The target is a bacterial DUF7674 family protein.

Target sequence: MISKETMMLPILQVAEGFKPIWNEFLDEWSNEDEFPVYLALSDLARYVSTLVEKSDVEELRDIFSVVEQWHLEGDKFVKEAATVGLLEDLQNTNVVGVGVPQKIEPFLLPQTKLWWQKVSLFWSEGKVIS

Starting minibinder: MRKYPDYDKVEMIANRLLRIRENPKLRELLEELKEKYPGIEALIEQVKEAEEDDGPLPESVFEALAEYSEGIEEFFFPAF

Modelled complex:
Amino acid sequence: MISKETMMLPILQVAEGFKPIWNEFLDEWSNEDEFPVYLALSDLARYVSTLVEKSDVEELRDIFSVVEQWHLEGDKFVKEAATVGLLEDLQNTNVVGVGVPQKIEPFLLPQTKLWWQKVSLFWSEGKVIS
Amino acid sequence: MRKYPDYDKVEMIANRLLRIRENPKLRELLEELKEKYPGIEALIEQVKEAEEDDGPLPESVFEALAEYSEGIEEFFFPAF
Repeated sequence: MISKETMMLPILQVAEGFKPIWNEFLDEWSNEDEFPVYLALSDLARYVSTLVEKSDVEELRDIFSVVEQWHLEGDKFVKEAATVGLLEDLQNTNVVGVGVPQKIEPFLLPQTKLWWQKVSLFWSEGKVIS
Repeated sequence: MRKYPDYDKVEMIANRLLRIRENPKLRELLEELKEKYPGIEALIEQVKEAEEDDGPLPESVFEALAEYSEGIEEFFFPAF
């Protein structure tokens, strides 16, 4: 089972360019008892946006394979953070570039795609994510 | 040391409330929230002011959201 404490480790294994962002984030938050995972996921969303802009298909596939495992094997917190943290930020054009959400869709695996669609319905229609 | 448990989650809820207020397609949801949580618009305004100032959320926002937290989660988190 993937937990809050372990969920980011596979991202670091596949996303070399995210390591310096993560290390800077750890330095900023090293004195806190509670690690702000939702803030870290916003940084990941911005990093993914940069991969979209430079068409790094292999790294995008690897990242979304990890995200699919969060939906499949994550505990309650990890499933929540994957859905209302990462996927919402990836659809938020204040976080990612305009046009980026559409370019992400081909990389979504089955569970991620299911939750992606629910997030989209929430923001377009107010339909509570269930 | 933070006074409120789940600080990260409370901060996420606060930011989502601001996003909901700013989205015209979610007006009906916002009206439902305003009916259930009196004072929520003043709270959203404080969140907006903190964002514009690049400042921390005021303690009053955390106090209000901690009071709401179990009920308001129904609007934001799937039941897994």

Every structure and binding effect described here is a computer prediction, not a measurement.

The first round makes the edit Glu73→Arg in the binder's fourth helix, and the result strongly outperforms the starting design in silico. The glutamate has no steady partner, whereas arginine packs against the target's Glu80 and forms a salt bridge with it. That charge pairing probably outweighs having the target's positive Lys76 nearby. The edited design becomes the parent sequence.

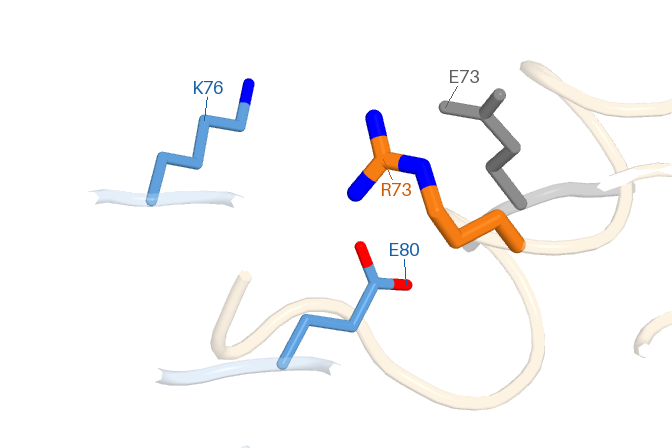
Glu73→Arg beside the target's Lys76 and Glu80, with the old side chain in gray, the new one in orange and target residues in blue. Only one of the repeated predictions is pictured each time, with dashes for its possible hydrogen bonds; some don't hold up in repeat predictions, and the text doesn't count them.

Round two pairs the loop edits Leu26→Phe and Ala79→Leu, which the calculation heavily disfavors. Phenylalanine keeps leucine's contacts with the target's Phe122, Trp123 and Gly126. Leu79, however, loses alanine's packing on the target's Trp115, Ile129 and Ser130, along with its backbone hydrogen bond to Ile129. Position 79 may have little spare room, though neither edit is tested alone.

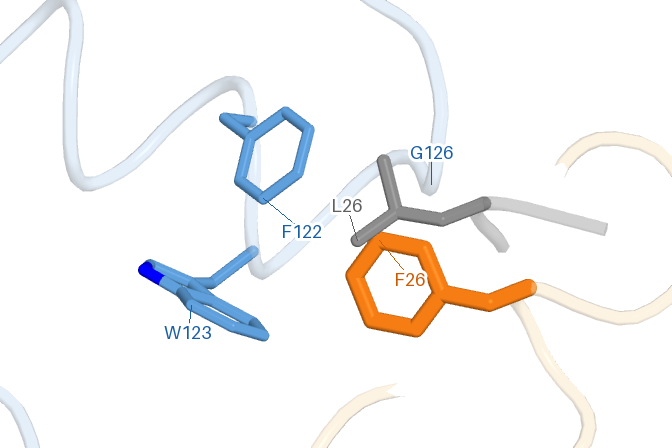
Leu26→Phe with the target's Phe122, Trp123 and Gly126.

Next come Lys3→Leu, Leu26→Glu and Leu29→Met, and the design underperforms badly. The original residues rest on the target's Trp29, its Phe122–Trp123 patch and Val128, respectively. Placing a charge against that aromatic patch could be costly, but the complex cannot be modelled reliably, so the cause stays open.

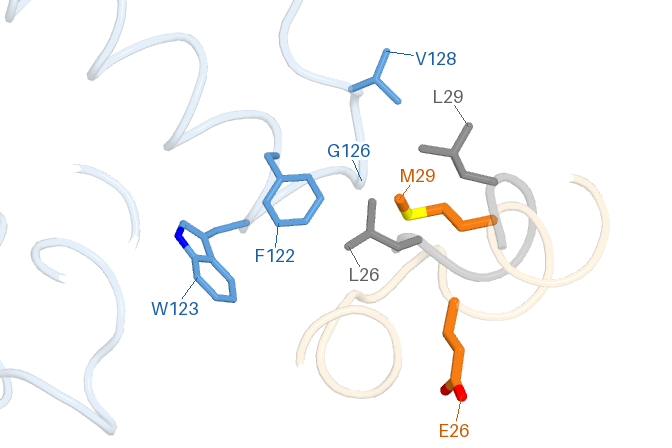
Leu26→Glu and Leu29→Met near the target's Phe122, Trp123, Gly126 and Val128.

With Glu11→Gln and Phe80→Tyr, round four underperforms the parent sequence. Position 11, in the first helix, hardly engages the target either way. At the binder's tip, tyrosine still packs on the target's Lys79, Glu80 and Trp115, but gives up Thr83 and a backbone hydrogen bond to Lys76. The added hydroxyl may shift how the ring sits.

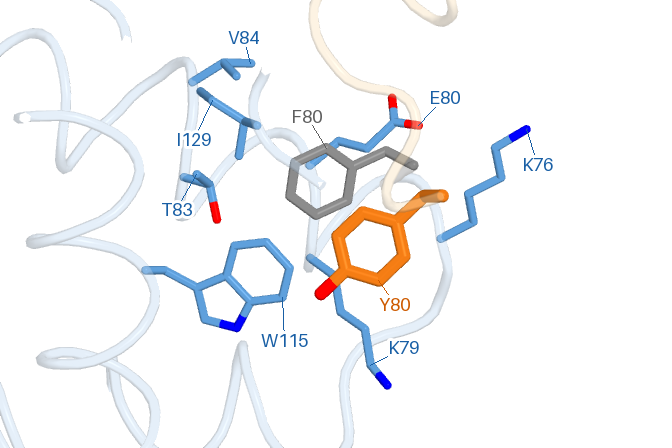
Phe80→Tyr among the target's Lys76, Lys79, Glu80, Thr83 and Trp115.

Lys9→Arg, in the first helix, makes no real difference to the calculation. Both positive side chains form a salt bridge with the target's Glu80, so either seems adequate. Lysine stays.

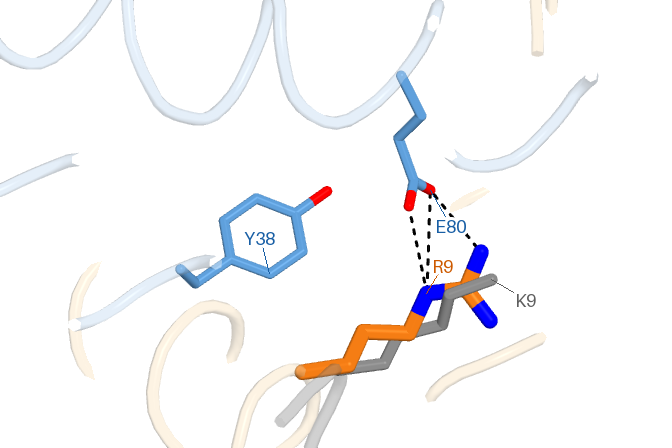
Lys9→Arg near the target's Tyr38 and Glu80.

Round six combines Met12→His with Phe76→Leu and is favored by the calculation. In the first helix, histidine keeps methionine's packing on the target's Tyr38 and Val84 while adding a hydrogen bond to the Val84 backbone. In the fourth, leucine preserves the packing on the target's Phe122 and the backbone bond to Ile129. The new polar contact is a plausible source of the gain, although the edits are not separated. Both enter the parent sequence.

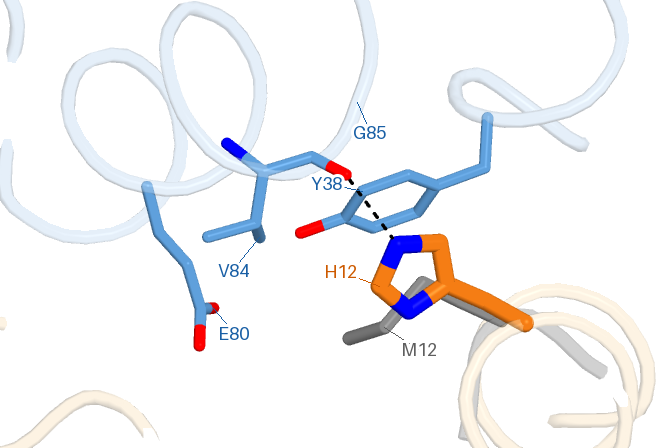
Met12→His with the target's Tyr38, Glu80, Val84 and Gly85.

Phe75→Ile and Phe80→Asn together fall far short of the parent sequence in silico. Either residue at position 75 only grazes the target's Val128. Phe80, by contrast, spreads across the target's Lys79, Glu80, Thr83, Trp115 and Ile129, while the small, polar asparagine reaches only Lys76. Losing that broad contact is the likelier problem.

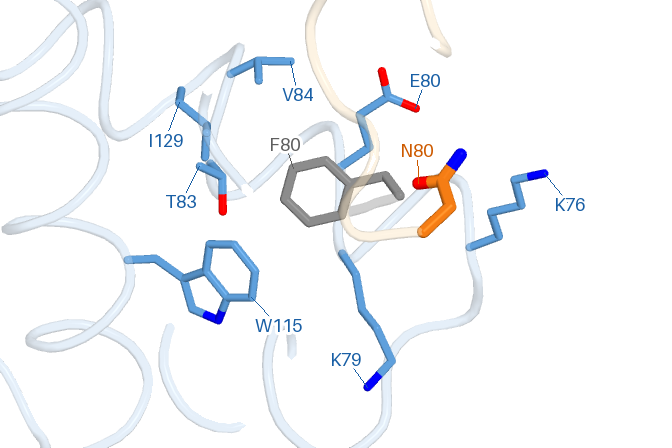
Phe80→Asn near the target's Lys76, Lys79, Glu80, Thr83, Trp115 and Ile129.

Round eight brings three loop edits, Lys25→Leu, Leu26→Ala and Pro78→Met, and is strongly disfavored. In the parent sequence, Lys25 lies on the target's Ser124, Leu26 on Phe122 and Trp123, and Pro78 along Val128 to Ser130. Removing proline could loosen the binder's tail, but the prediction yields no trustworthy arrangement to inspect.

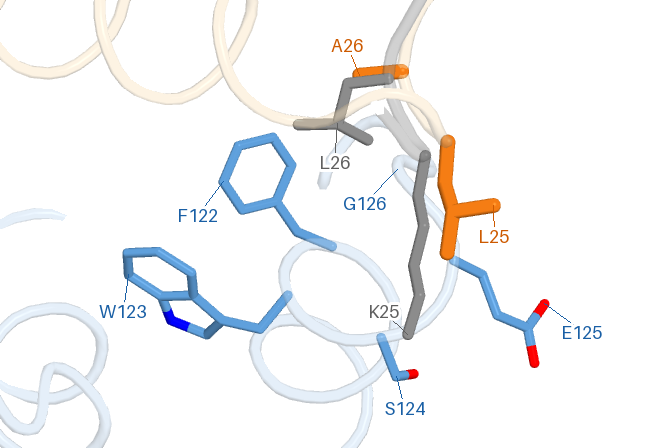
Lys25→Leu and Leu26→Ala beside the target's stretch from Phe122 to Gly126.

The pair Arg16→Met and Leu26→Arg underperforms by a wide margin. In the first helix, methionine packs on the target's Glu88, Phe122 and Trp123, but lacks arginine's salt bridges to Glu88 and Asp89 and its hydrogen bond to the Val84 backbone. Arg26 bonds to the backbone of the target's Phe122 and Trp123, yet the binder's neighboring Asn23 and Lys25 lose their contacts. The long side chain may be displacing its own loop.

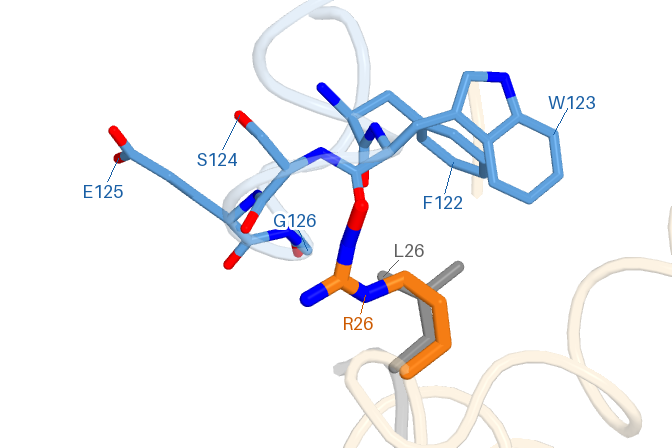
Leu26→Arg against the target's Phe122, Trp123, Glu125 and Gly126.

Round ten tries Arg16→Ile alone and comes out level with the parent sequence. Isoleucine sheds the same polar bonds while still packing on the target's Glu88 and Trp123. Those bonds therefore look dispensable, which points suspicion in the previous round toward Arg26. The edit is not kept.

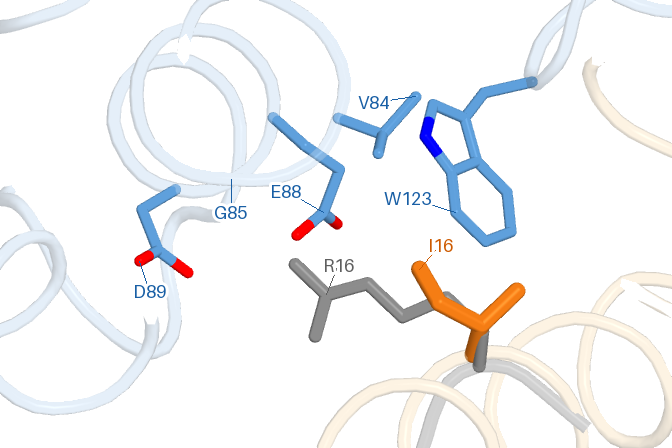
Arg16→Ile near the target's Val84, Glu88, Asp89 and Trp123.

The calculation is indifferent to Lys25→Asn. This loop residue packs on the target's Ser124 in both forms, and asparagine adds a hydrogen bond to its backbone. That bond may simply replace one with water, and lysine remains.

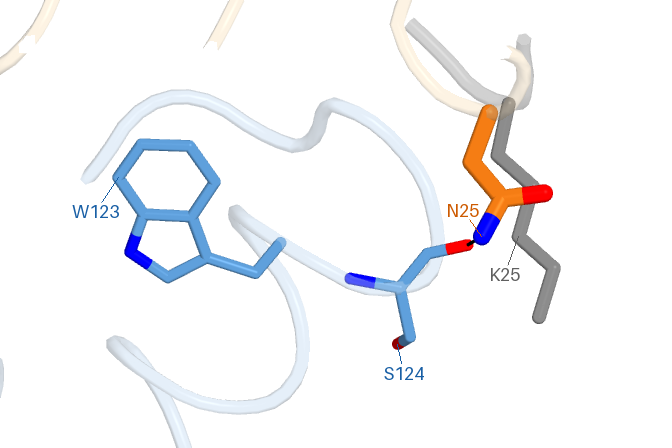
Lys25→Asn beside the target's Trp123 and Ser124.

In round twelve, Tyr7→Trp, Arg16→Ile and Leu26→Thr jointly outperform the parent sequence. Tyrosine, in the first helix, touches only the target's Trp29, while the larger tryptophan also covers Pro36 and Leu39. Ile16 again rests on the target's Glu88 and Trp123, and the binder's His12 now hydrogen-bonds to Glu88. Thr26 keeps only the Trp123 contact, but the adjacent Lys25 gains a backbone bond to the target's Gly126. Since Ile16 alone is neutral, wider hydrophobic packing or a better-seated loop may explain the gain. All three edits carry forward.

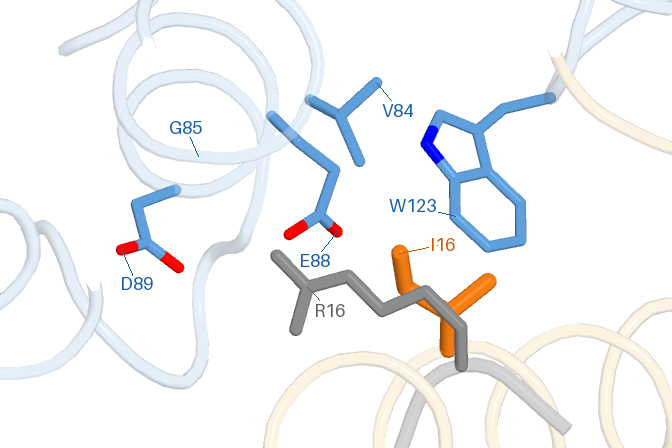
Arg16→Ile with the target's Val84, Gly85, Glu88, Asp89 and Trp123.

Ile20→Val leaves the prediction essentially unchanged. Both branched side chains pack from the first helix onto the target's Phe122 and Trp123, so isoleucine's extra carbon appears to matter little. The parent sequence stands.

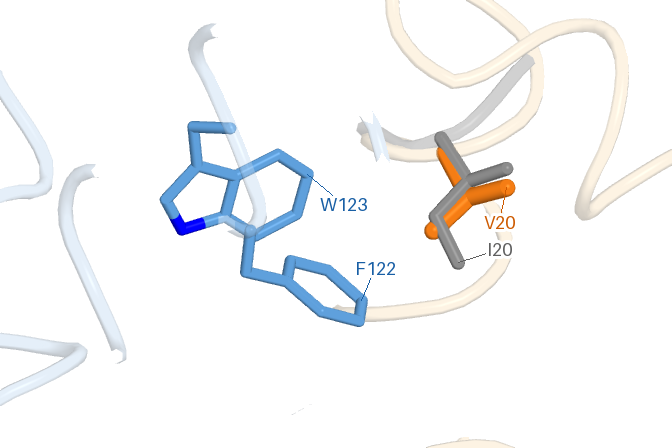
Ile20→Val against the target's Phe122 and Trp123.

Round fourteen applies Trp7→Ile, Ile16→Arg and Ala79→Tyr, a combination the calculation sharply disfavors. Ile7 loses all of tryptophan's contacts. Arg16 restores a salt bridge to the target's Glu88, while the binder's His12 loses its bond there. Tyr79 still touches the target's Trp115 and Ser130 but, like leucine earlier, forfeits the backbone bond to Ile129. Positions 7 and 79 are the likelier causes, given the earlier tie at 16.

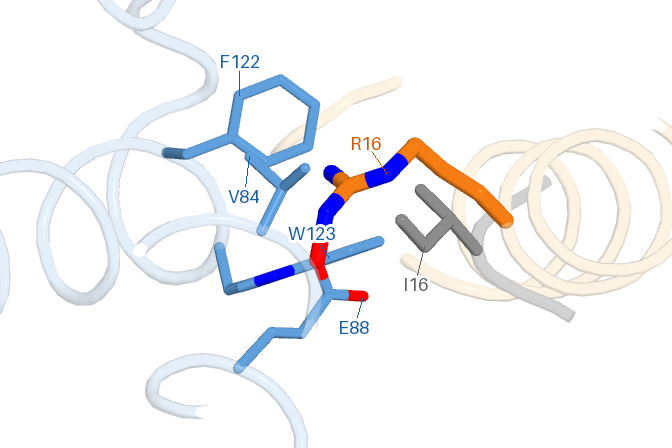
Ile16→Arg near the target's Val84, Glu88, Phe122 and Trp123.

Asp6→Asn, Lys25→Asn and Glu28→Asn perform about as well as the parent sequence. Neutralizing loop position 6 removes both a repulsion from the target's Glu34 and a salt bridge to Lys4, effects that may cancel. Asn25 keeps lysine's contacts. Asn28, in the second helix, gains a hydrogen bond to the target's Gly126 backbone, while the binder's His12 loses its bond to Glu88. None of the edits is retained.

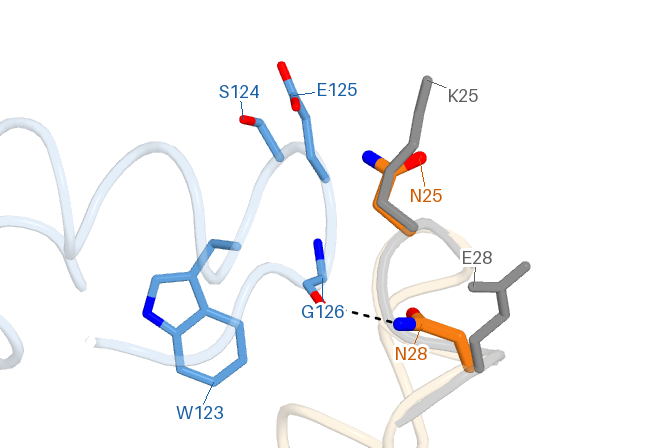
Lys25→Asn and Glu28→Asn along the target's Trp123 to Gly126.

Round sixteen makes Asp6→Asn, Asp8→Glu and Phe80→Ala, and underperforms in silico. Asn6 forms a backbone hydrogen bond with the target's Glu34, and Glu8, in the first helix, keeps aspartate's bonds to the backbone of the target's Val37 and Tyr38. Alanine retains only the target's Thr83 from phenylalanine's broad footprint, and that lost packing probably accounts for the decline.

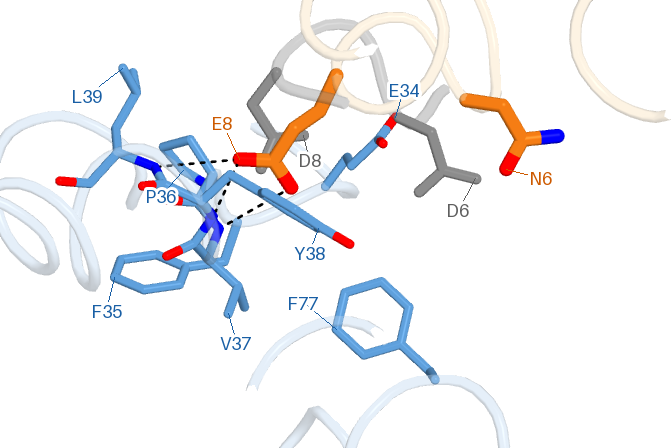
Asp8→Glu and Asp6→Asn near the target's Glu34, Pro36, Val37 and Tyr38.

The best design overall comes from round twelve. It carries Tyr7→Trp, Met12→His, Arg16→Ile, Leu26→Thr, Glu73→Arg and Phe76→Leu, and it far outperforms the start in silico, with a confidently predicted interface.

Final sequence: MRKYPDWDKVEHIANILLRIRENPKTRELLEELKEKYPGIEALIEQVKEAEEDDGPLPESVFEALAEYSEGIREFLFPAF

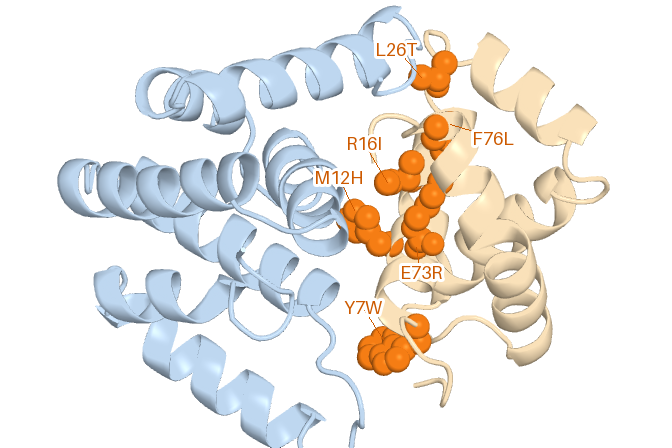
The final complex, with the target in pale blue, the binder in pale orange and side chains that differ from the start as orange spheres.

For this target, the predictions favor positive charge facing its Glu80, from binder position 9 and especially position 73, the one gain traced to a single edit. Along the first helix, the best design places a large aromatic at 7 against the target's Trp29, Pro36 and Leu39, an acidic residue at 8 bonding to the Val37–Tyr38 backbone, and a histidine at 12 that both packs and hydrogen-bonds. The target's Phe122–Trp123 patch takes aliphatic side chains at binder positions 20, 29 and 76, while position 16 accepts isoleucine or arginine.

In the binder's tail, the predictions favor keeping Pro78, a small Ala79 that can bond to the target's Ile129 backbone, and Phe80 against its Trp115. Bulk at 79, replacements for Phe80, and charged or aromatic residues at 26 look best avoided, with the caution that each was tried only alongside other edits.